The target is an ImmA/IrrE family metallo-endopeptidase from Ruminococcus.

Target sequence: MDYNICKDARIASWRCLIDCGVSELPVKPVWIAKHYGVECIDYAPLLHYGESGKVLRREDGRVQIILDPEQPETRKRITILHELGHYLLGHLDAVPLATPGDSTAWHPAEYAAEQFAISVLMPACVLWGLDIHTPVDIASVCNVSQRAARMRAERMETLYKQDRFLTHPLECQVYSQFHAFFRAAKKEKTTLSGQSGL

Starting nanobody, numbered sequentially along its chain: EVQLVESGGGLVQPGGSLTLSCAASGFSVGDYDMAWYRQAPGKKRELVAGISLLDFIYYMDSVKGRFTISRDNAKNSVYLQMNSLRAEDTAVYYCAASEPDSPIFDYWGQGTLVTVSS

A model of the two together, with the target as the first chain:
């Protein structure tokens, strides 16, 4: 896998959070998609071959994300961002991402779209600002499946050990955007701590 | 220890069907990215189908509509249902697994031979 494609997905996720003015968790994927003019449509008959969703450009130029109405909310939320990732990373424009000649790598476009979705739903710098460590807390705050939260918690553990937060200007801007959210979360902890017999 | 064991390969006529199975041990298939690769003689290994740990599915264009990848967490197995087989599907098929956070497949089975011949 090309490490540059992973960096590109994280950069795109920060730009997405900034462009949409996202300032609290859980994020709202339908609103994010709408900001880019992308409509989300529950219409399972367009989904084939095990697809959980798809993004398509209509003849009139509209971009739509097709979803399965029978899927759980947490599944639909990550699916929206996965497909939006394909759109924002340019995958609909039929320019293949360079793949290594080595056939041991996951498909680059799919990997990048997944990394984008994860980074928008569960932004590491925001979880760090909340001092969140466990899958249970991640799942609750981000409104994601336990499996997605467990995966993110493992990554966060690595980042905590390395102290690898706020290392990019866009990441810093995302962090600043959540300042009021951090303050509200701190007040809630203080209120609960101070509720001795209230 | 991580192990992947493929089965279900064999000789089949064009238009026929086969189901490949991949039994995993040492990890849960629900926590890993899983894929089927194939390699025909004299050709490079190619990704046929994949299912991410978040259940996003990929197929190469030439097999889309004919092959189906699936995961059974209770049996800790991954399957490739192959329908409408063609001579060009003749290859050794490999099951592969990638740890969370890894962009590459580190674990591979021994392969199972599929021969499509009239």
């Amino acid at each position: 896998m090309d490490y540059n494609i992973c960096k590109d997905a994280r950069i795109a996720s920060w730009r997405c959070l900034i462009d949409c003015g996202v300032s609290e968790l859980p994020v709202k994927p339908v609103w994010i998609a709408k900001h880019y003019g992308v409509e989300c449509i529950d219409y399972a008959p367009l989904l084939h071959y095990g697809e959980s969703g798809k993004v398509l450009r209509r003849e009139d130029g509209r971009v739509q994300i097709i979803l399965d109405p029978e899927q759980p909310e947490t599944r639909k939320r990550i699916t929206i961002l996965h497909e939006l990732g394909h759109y924002l990373l340019g995958h609909l424009d039929a320019v293949p991402l360079a793949t290594p000649g080595d056939s041991t790598a996951w498909h680059p476009a799919e990997y990048a779209a997944e990394q984008f979705a994860i980074s928008v739903l569960m932004p590491a710098c925001v979880l760090w600002g909340l001092d969140i460590h466990t899958p249970v807390d991640i799942a609750s705050v981000c409104n994601v499946s336990q499996r997605a939260a467990r995966m993110r918690a493992e990554r966060m553990e690595t980042l905590y050990k390395q102290d690898r937060f706020l290392t990019h200007p866009l990441e810093c801007q995302v962090y600043s955007q959540f300042h009021a959210f951090f303050r509200a979360a701190k007040k809630e902890k203080t209120t609960l701590s101070g509720q001795s017999g209230l | 220890e991580v192990q992947l064991v493929e089965s279900g390969g064999g000789l089949v006529q064009p238009g026929g069907s086969l189901t490949l199975s991949c039994a995993a041990s040492g990890f849960s298939v629900g926590d890993y990215d899983m894929a089927w690769y194939r390699q025909a003689p004299g050709k490079k290994r190619e990704l046929v189908a994949g299912i991410s740990l978040l259940d996003f599915i990929y197929y190469m264009d030439s097999v889309k509509g004919r092959f189906t990848i699936s995961r059974d967490n209770a049996k800790n197995s991954v399957y490739l249902q192959m329908n409408s087989l063609r001579a060009e599907d003749t290859a050794v098929y490999y099951c592969a697994a990638s740890e969370p956070d890894s962009p590459i497949f580190d674990y591979w089975g021994q392969g199972t031979l599929v021969t499509v011949s009239s």

All structures and binding outcomes here are computed predictions, not measurements.

## Positions 31 and 54

With binder aspartate 31 changed to asparagine and leucine 54 to histidine, the complex is predicted to be less tight than with the starting design, which remains the baseline. In CDR1, residue 31 trades a salt bridge to target Arg150 for a hydrogen bond and contact with Met151. In CDR2, His54 keeps leucine's neighbours but brings a polar ring against target Ile78, Ile118 and Ala148. Either replacement could be responsible.

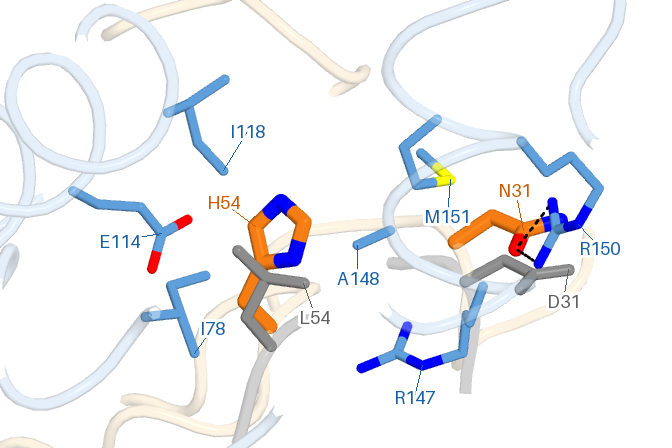
Leucine 54 to histidine and aspartate 31 to asparagine near target Ile118 and Arg150, with old side chains gray, new ones orange and target residues blue. These views use one predicted model apiece and draw its polar contacts as dashes; the text counts only contacts that most of the models share.

## Position 31

For aspartate 31 to serine, predicted binding deteriorates relative to the baseline. Ser31 finds no lasting partner, and binder Tyr58 loses contact with target Glu110. Both neutral replacements at 31 give up the salt bridge to Arg150, suggesting that the charge is useful.

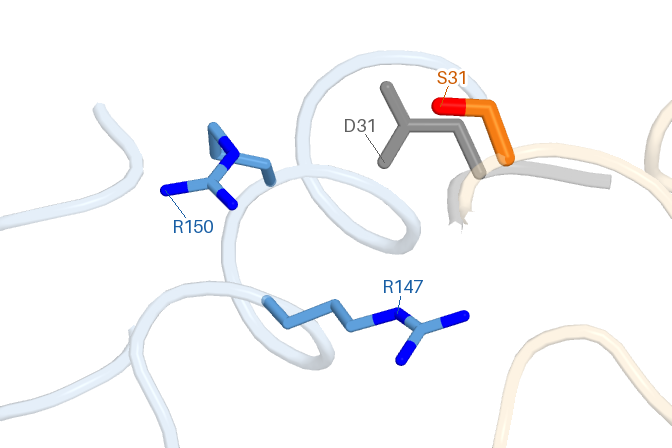
Aspartate 31 to serine beside target Arg147 and Arg150.

## Position 59

Tyrosine 59 to phenylalanine leaves computed binding about level with the baseline, which is retained. Either CDR2 ring rests against target Tyr49, so the hydroxyl appears dispensable.

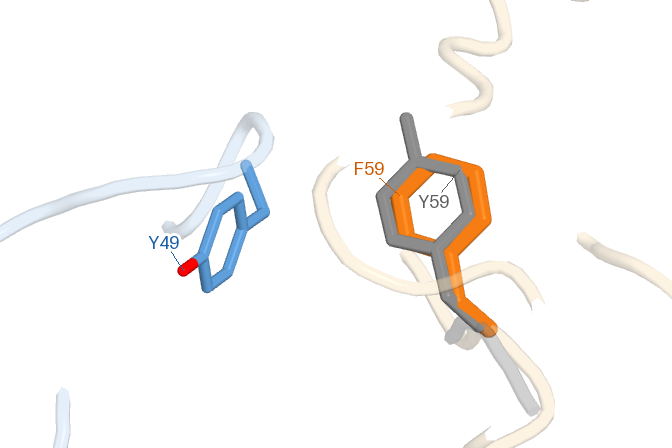
Tyrosine 59 to phenylalanine beside target Tyr49.

## Position 58

One would expect the tyrosine 58 to arginine mutant to bind about as tightly as the baseline. This CDR2 residue gains a hydrogen bond to target His107, which it already touches, but stops packing against Glu110. The changes may offset each other, and Tyr58 stays.

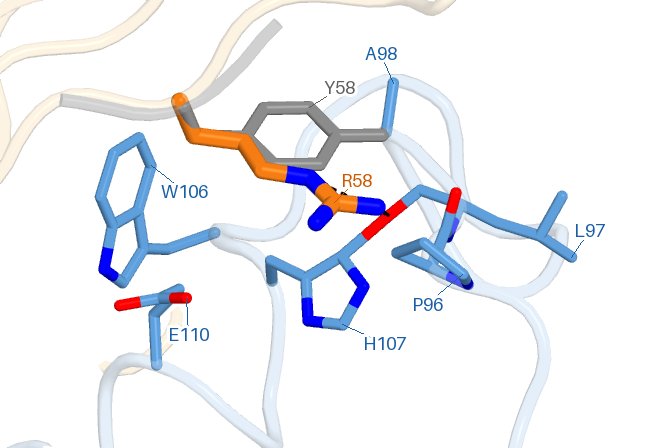
Tyrosine 58 to arginine near target Trp106, His107 and Glu110.

## Positions 32 and 103

The mutant combining tyrosine 32 to serine with proline 103 to glycine is a stronger predicted binder and becomes the baseline. Residue 32 in CDR1 has no persistent target contact in either form. In CDR3, Gly103 gives up proline's packing against target Met1 and Tyr111 but keeps the backbone hydrogen bond with Trp106, while binder Asp101 gains a hydrogen bond to target Gln115. A more flexible loop may settle better, although neither replacement is tested alone.

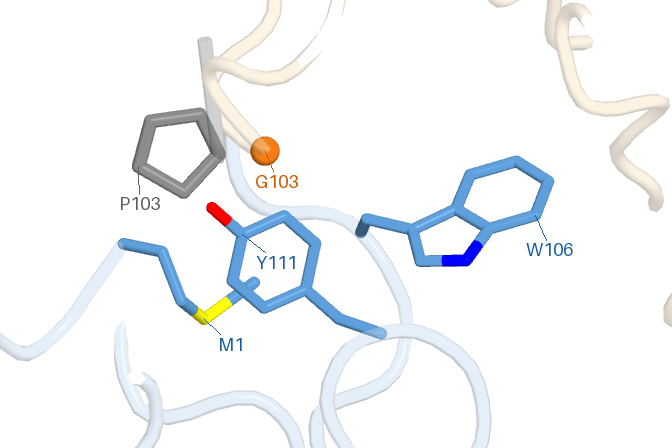
Proline 103 to glycine near target Met1, Trp106 and Tyr111.

## Position 52

Changing binder serine 52 to asparagine gives a complex modelled as far less tight than the baseline. This CDR2 residue still hydrogen-bonds to target Glu114 and now presses against Trp106, while binder Ile104 loses target Ala105. The larger amide may crowd a site that fits a small hydroxyl.

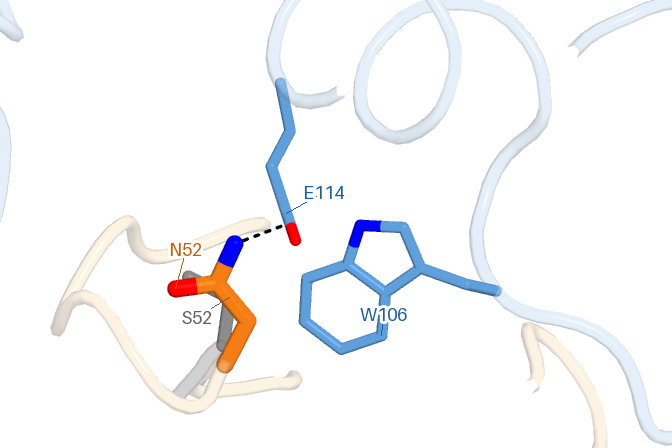
Serine 52 to asparagine beside target Trp106 and Glu114.

## Positions 54 and 56

With leucine 54 to methionine and phenylalanine 56 to leucine, predicted binding deteriorates sharply. In the baseline, Leu54 nestles against target Glu114, Ile118 and Ala148, and its CDR2 neighbour Phe56 against Ile78, Thr79 and His82. The mutant cannot be placed reliably, so its contacts are unknown. Both replacements are hydrophobic, which suggests that shape also matters.

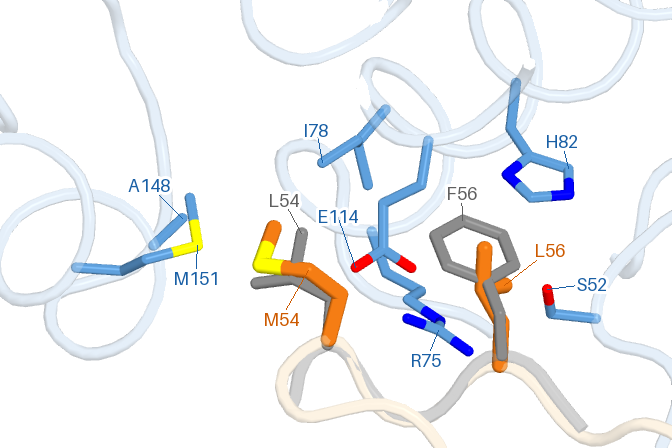
Leucine 54 to methionine and phenylalanine 56 to leucine, overlaid on the baseline pose near target Ile78, His82 and Ala148.

## Positions 51 and 56

Isoleucine 51 to phenylalanine with phenylalanine 56 to valine puts computed binding far below the baseline. Ile51 in CDR2 only grazes target Trp106, whereas valine at 56 would offer Ile78, Thr79 and His82 much less surface than the ring does. That loss is a plausible cause, but no dependable pose emerges and Phe51 may contribute.

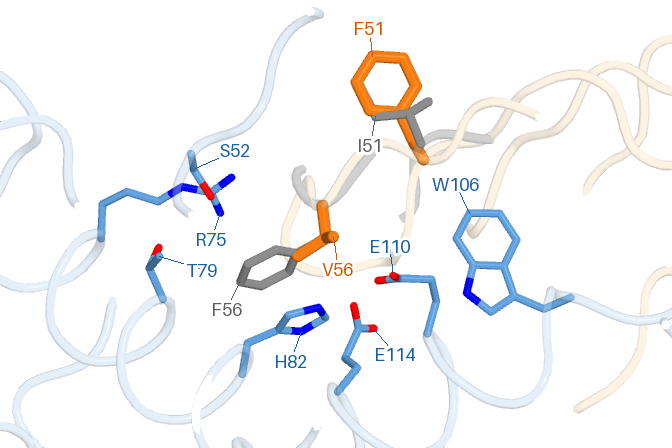
Phenylalanine 56 to valine and isoleucine 51 to phenylalanine, overlaid on the baseline pose near target Thr79, His82 and Trp106.

## Positions 52 and 55

One would expect the mutant with binder serine 52 to alanine and aspartate 55 to serine to bind far more weakly than the baseline. These CDR2 replacements remove the hydroxyl that bonds to target Glu114 and the carboxylate that pairs with Arg147. Either loss could matter, and the mutant's position on the target is uncertain.

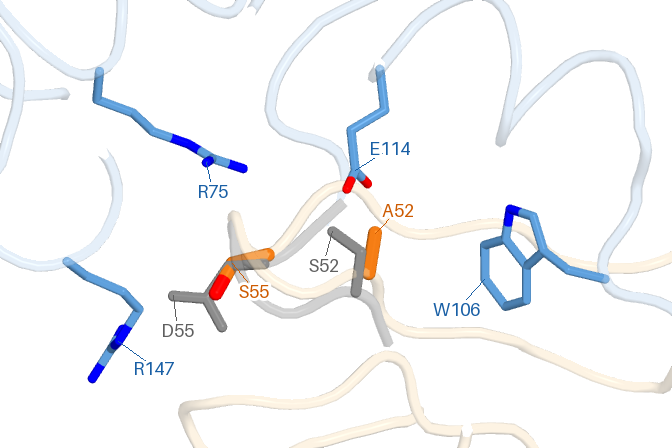
Aspartate 55 to serine and serine 52 to alanine with target Arg75, Glu114 and Arg147.

## Position 105

The glutamine-bearing mutant, phenylalanine 105 to glutamine, is a stronger predicted binder and becomes the baseline. This CDR3 residue keeps its backbone hydrogen bond with target Thr104 and its contact with Trp106, but no longer packs against Thr104 or Ala105.

Elsewhere, binder Asp33 gains packing and a hydrogen bond with target Trp106, and Phe56 reaches Arg75. Binder Ile57, Asp101 and Ile104 release target Gly50, Gln115 and Ala105, respectively. The benefit may come from this wider resettling more than from glutamine's own contacts.

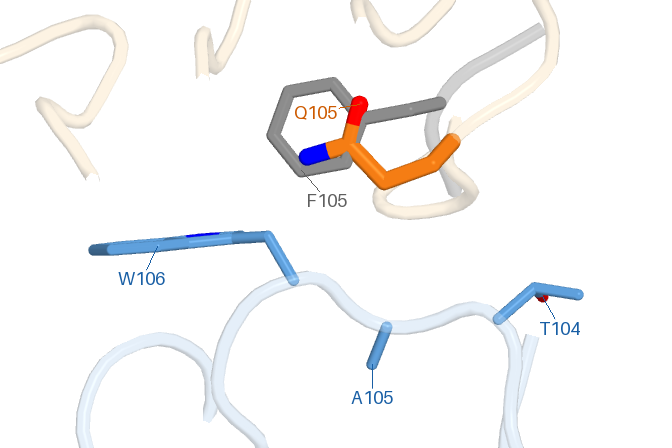
Phenylalanine 105 to glutamine beside target Thr104, Ala105 and Trp106.

## Positions 100 and 104

With proline 100 to tryptophan and isoleucine 104 to leucine, both in CDR3, the complex is predicted to be less tight than the baseline. Where proline only brushes target Glu154, tryptophan lies against both Glu154 and Met151. Residue 104 touches target Met1 either way. These contacts do not explain the decline.

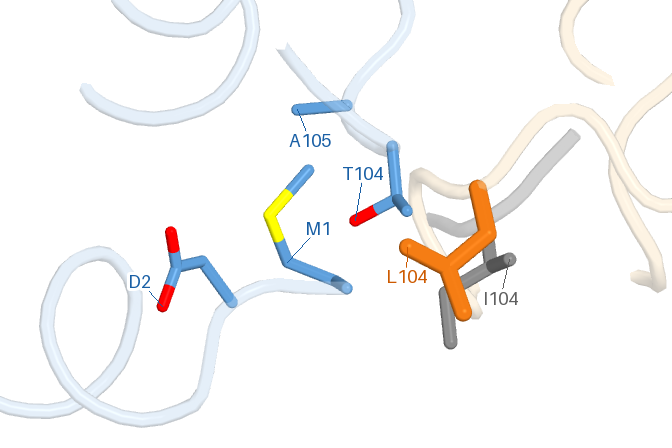
Isoleucine 104 to leucine near target Met1, Thr104 and Ala105.

## Position 54

For leucine 54 to tyrosine, modelled binding deteriorates greatly relative to the baseline. Tyr54 preserves leucine's packing and its backbone hydrogen bond to target Arg75, and also reaches Ile78 and Met151. However, target Trp106 loses its hydrogen bond with binder Asp33 and its packing with Gln105. The bulky ring may gain local contact at the expense of the overall fit.

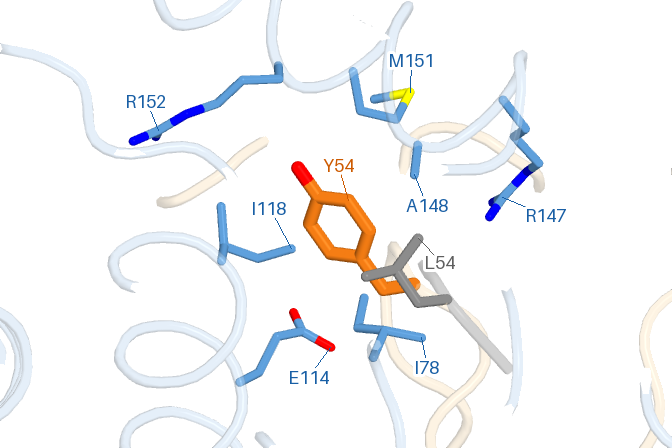
Leucine 54 to tyrosine among target Ile78, Ile118, Ala148 and Met151.

## Positions 54 and 58

Leucine 54 to tyrosine with tyrosine 58 to tryptophan leaves predicted binding far below the baseline. Tyr58 had rested against target Trp106 and His107, but the mutant yields no trustworthy arrangement for comparison. Tyr54 is very unfavorable alone and could account for the result.

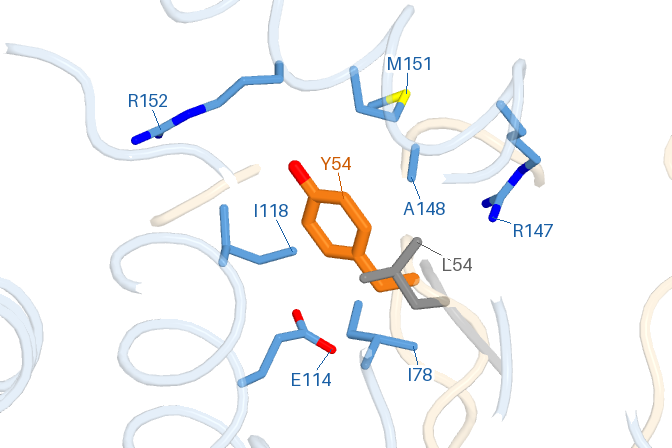
Leucine 54 to tyrosine with target Glu114, Ile118 and Ala148.

## Positions 33 and 58

One would expect the mutant with aspartate 33 to asparagine and tyrosine 58 to tryptophan to bind more tightly than the baseline, and both replacements are carried forward. In CDR1, Asn33 loses the hydrogen bond to target Trp106 but stays against it, and no longer holds a negative charge near Glu114. Trp58 exchanges contact with target Trp106 for Glu110 and adds a hydrogen bond to His107. Relief of repulsion, the broader ring or both may help.

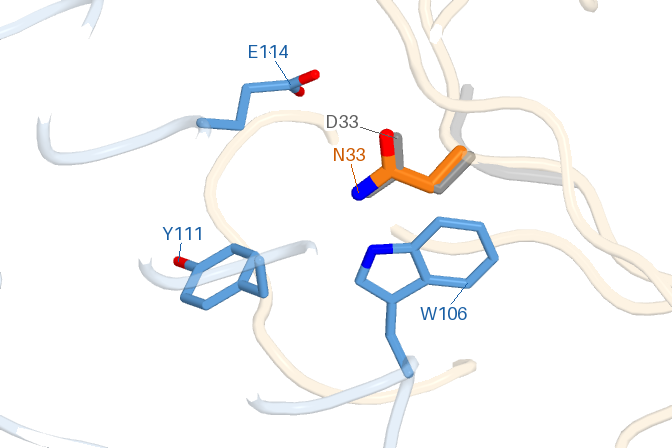
Aspartate 33 to asparagine near target Trp106, Tyr111 and Glu114.

## Position 56

The phenylalanine 56 to threonine mutant is a far weaker predicted binder than the baseline and has no well-defined placement. Phe56 spans the target's Ser52, Arg75, Ile78, Thr79 and His82, a surface that a short, polar side chain probably cannot cover. This single replacement points to the ring as an anchor.

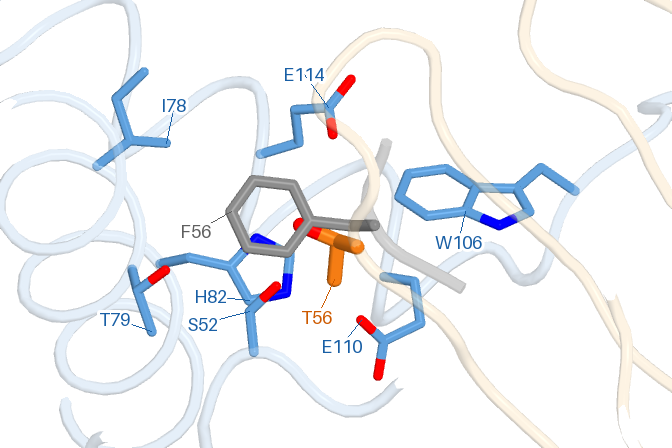
Phenylalanine 56 to threonine with target Ile78, Thr79 and His82.

## Positions 53 and 54

Changing leucine 53 to glutamate and leucine 54 to histidine gives a complex computed to be far less tight than the baseline. Leu53 in CDR2 had leaned on target Met151, and Leu54 on Glu114, Ile118 and Ala148. Polar groups probably suit this largely nonpolar patch poorly, but the new contacts are unresolved and the two effects cannot be separated.

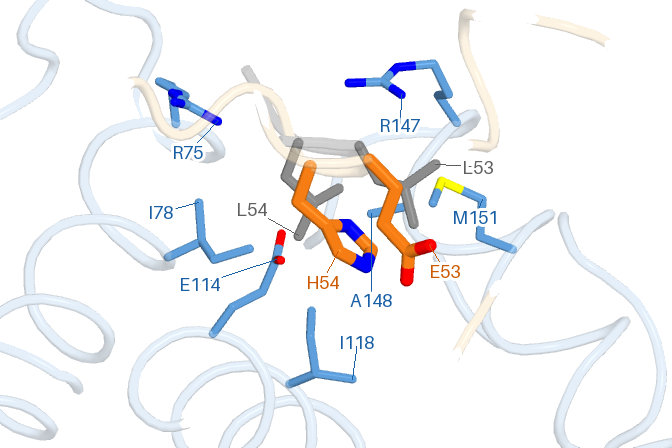
Leucine 54 to histidine and leucine 53 to glutamate with target Ile118, Arg147 and Met151.

## Positions 51 and 52

For binder isoleucine 51 to phenylalanine and serine 52 to glycine, predicted binding deteriorates steeply, and the baseline stands. Residue 51 still only skims target Trp106. Glycine loses the side-chain hydrogen bond to Glu114, although the backbones of binder Leu53 and Gly30 gain bonds to target Glu114 and Arg147, respectively. Binder Ala35, Leu54 and Trp108 all lose some packing. The missing hydroxyl is a likely cause, though Phe51 may share responsibility.

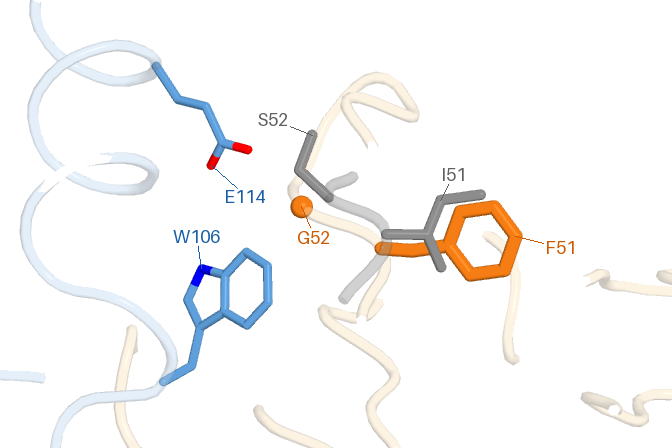
Serine 52 to glycine and isoleucine 51 to phenylalanine near target Trp106 and Glu114.

## The resulting design

The best design overall is predicted to bind far more tightly than the start. It carries tyrosine 32 to serine, aspartate 33 to asparagine, tyrosine 58 to tryptophan, proline 103 to glycine and phenylalanine 105 to glutamine.

Final sequence: EVQLVESGGGLVQPGGSLTLSCAASGFSVGDSNMAWYRQAPGKKRELVAGISLLDFIWYMDSVKGRFTISRDNAKNSVYLQMNSLRAEDTAVYYCAASEPDSGIQDYWGQGTLVTVSS

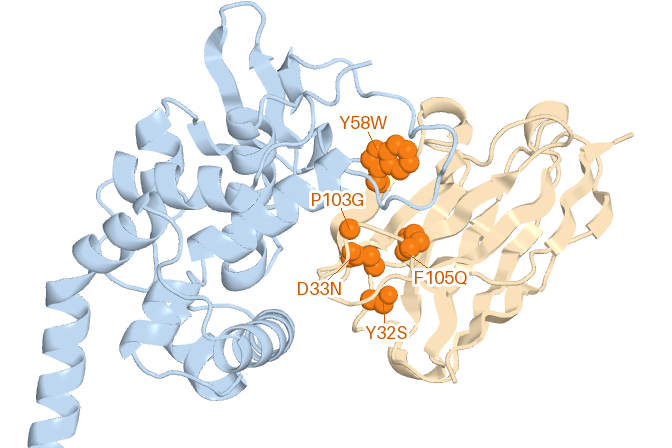
The whole final complex, with the target pale blue, the binder pale orange and side chains that differ from the start as orange spheres.

## What the target asks of a binder

The predictions favor an intact CDR2 core: a small hydroxyl at 52 for target Glu114, leucines at 53 and 54 for Met151, Ile118 and Ala148, a carboxylate at 55 for Arg147, and phenylalanine at 56 against Ile78, Thr79 and His82. Single replacements support the choices at 52, 54 and 56, while the evidence at 53 and 55 comes from pairs.

Around this core, they favor aspartate at 31, and neutral Asn33 near target Glu114 together with Trp58 against His107. CDR3 holds target Thr104 and Trp106 through backbone hydrogen bonds, leaving room for Gln105 and for Gly103, the latter favored alongside Ser32. Position 59 accepts either tyrosine or phenylalanine.

The changes to avoid are a bulky or polar ring at 54, a smaller nonaromatic side chain at 56, and loss or enlargement of the serine at 52. Extra local contact does not by itself improve predicted binding.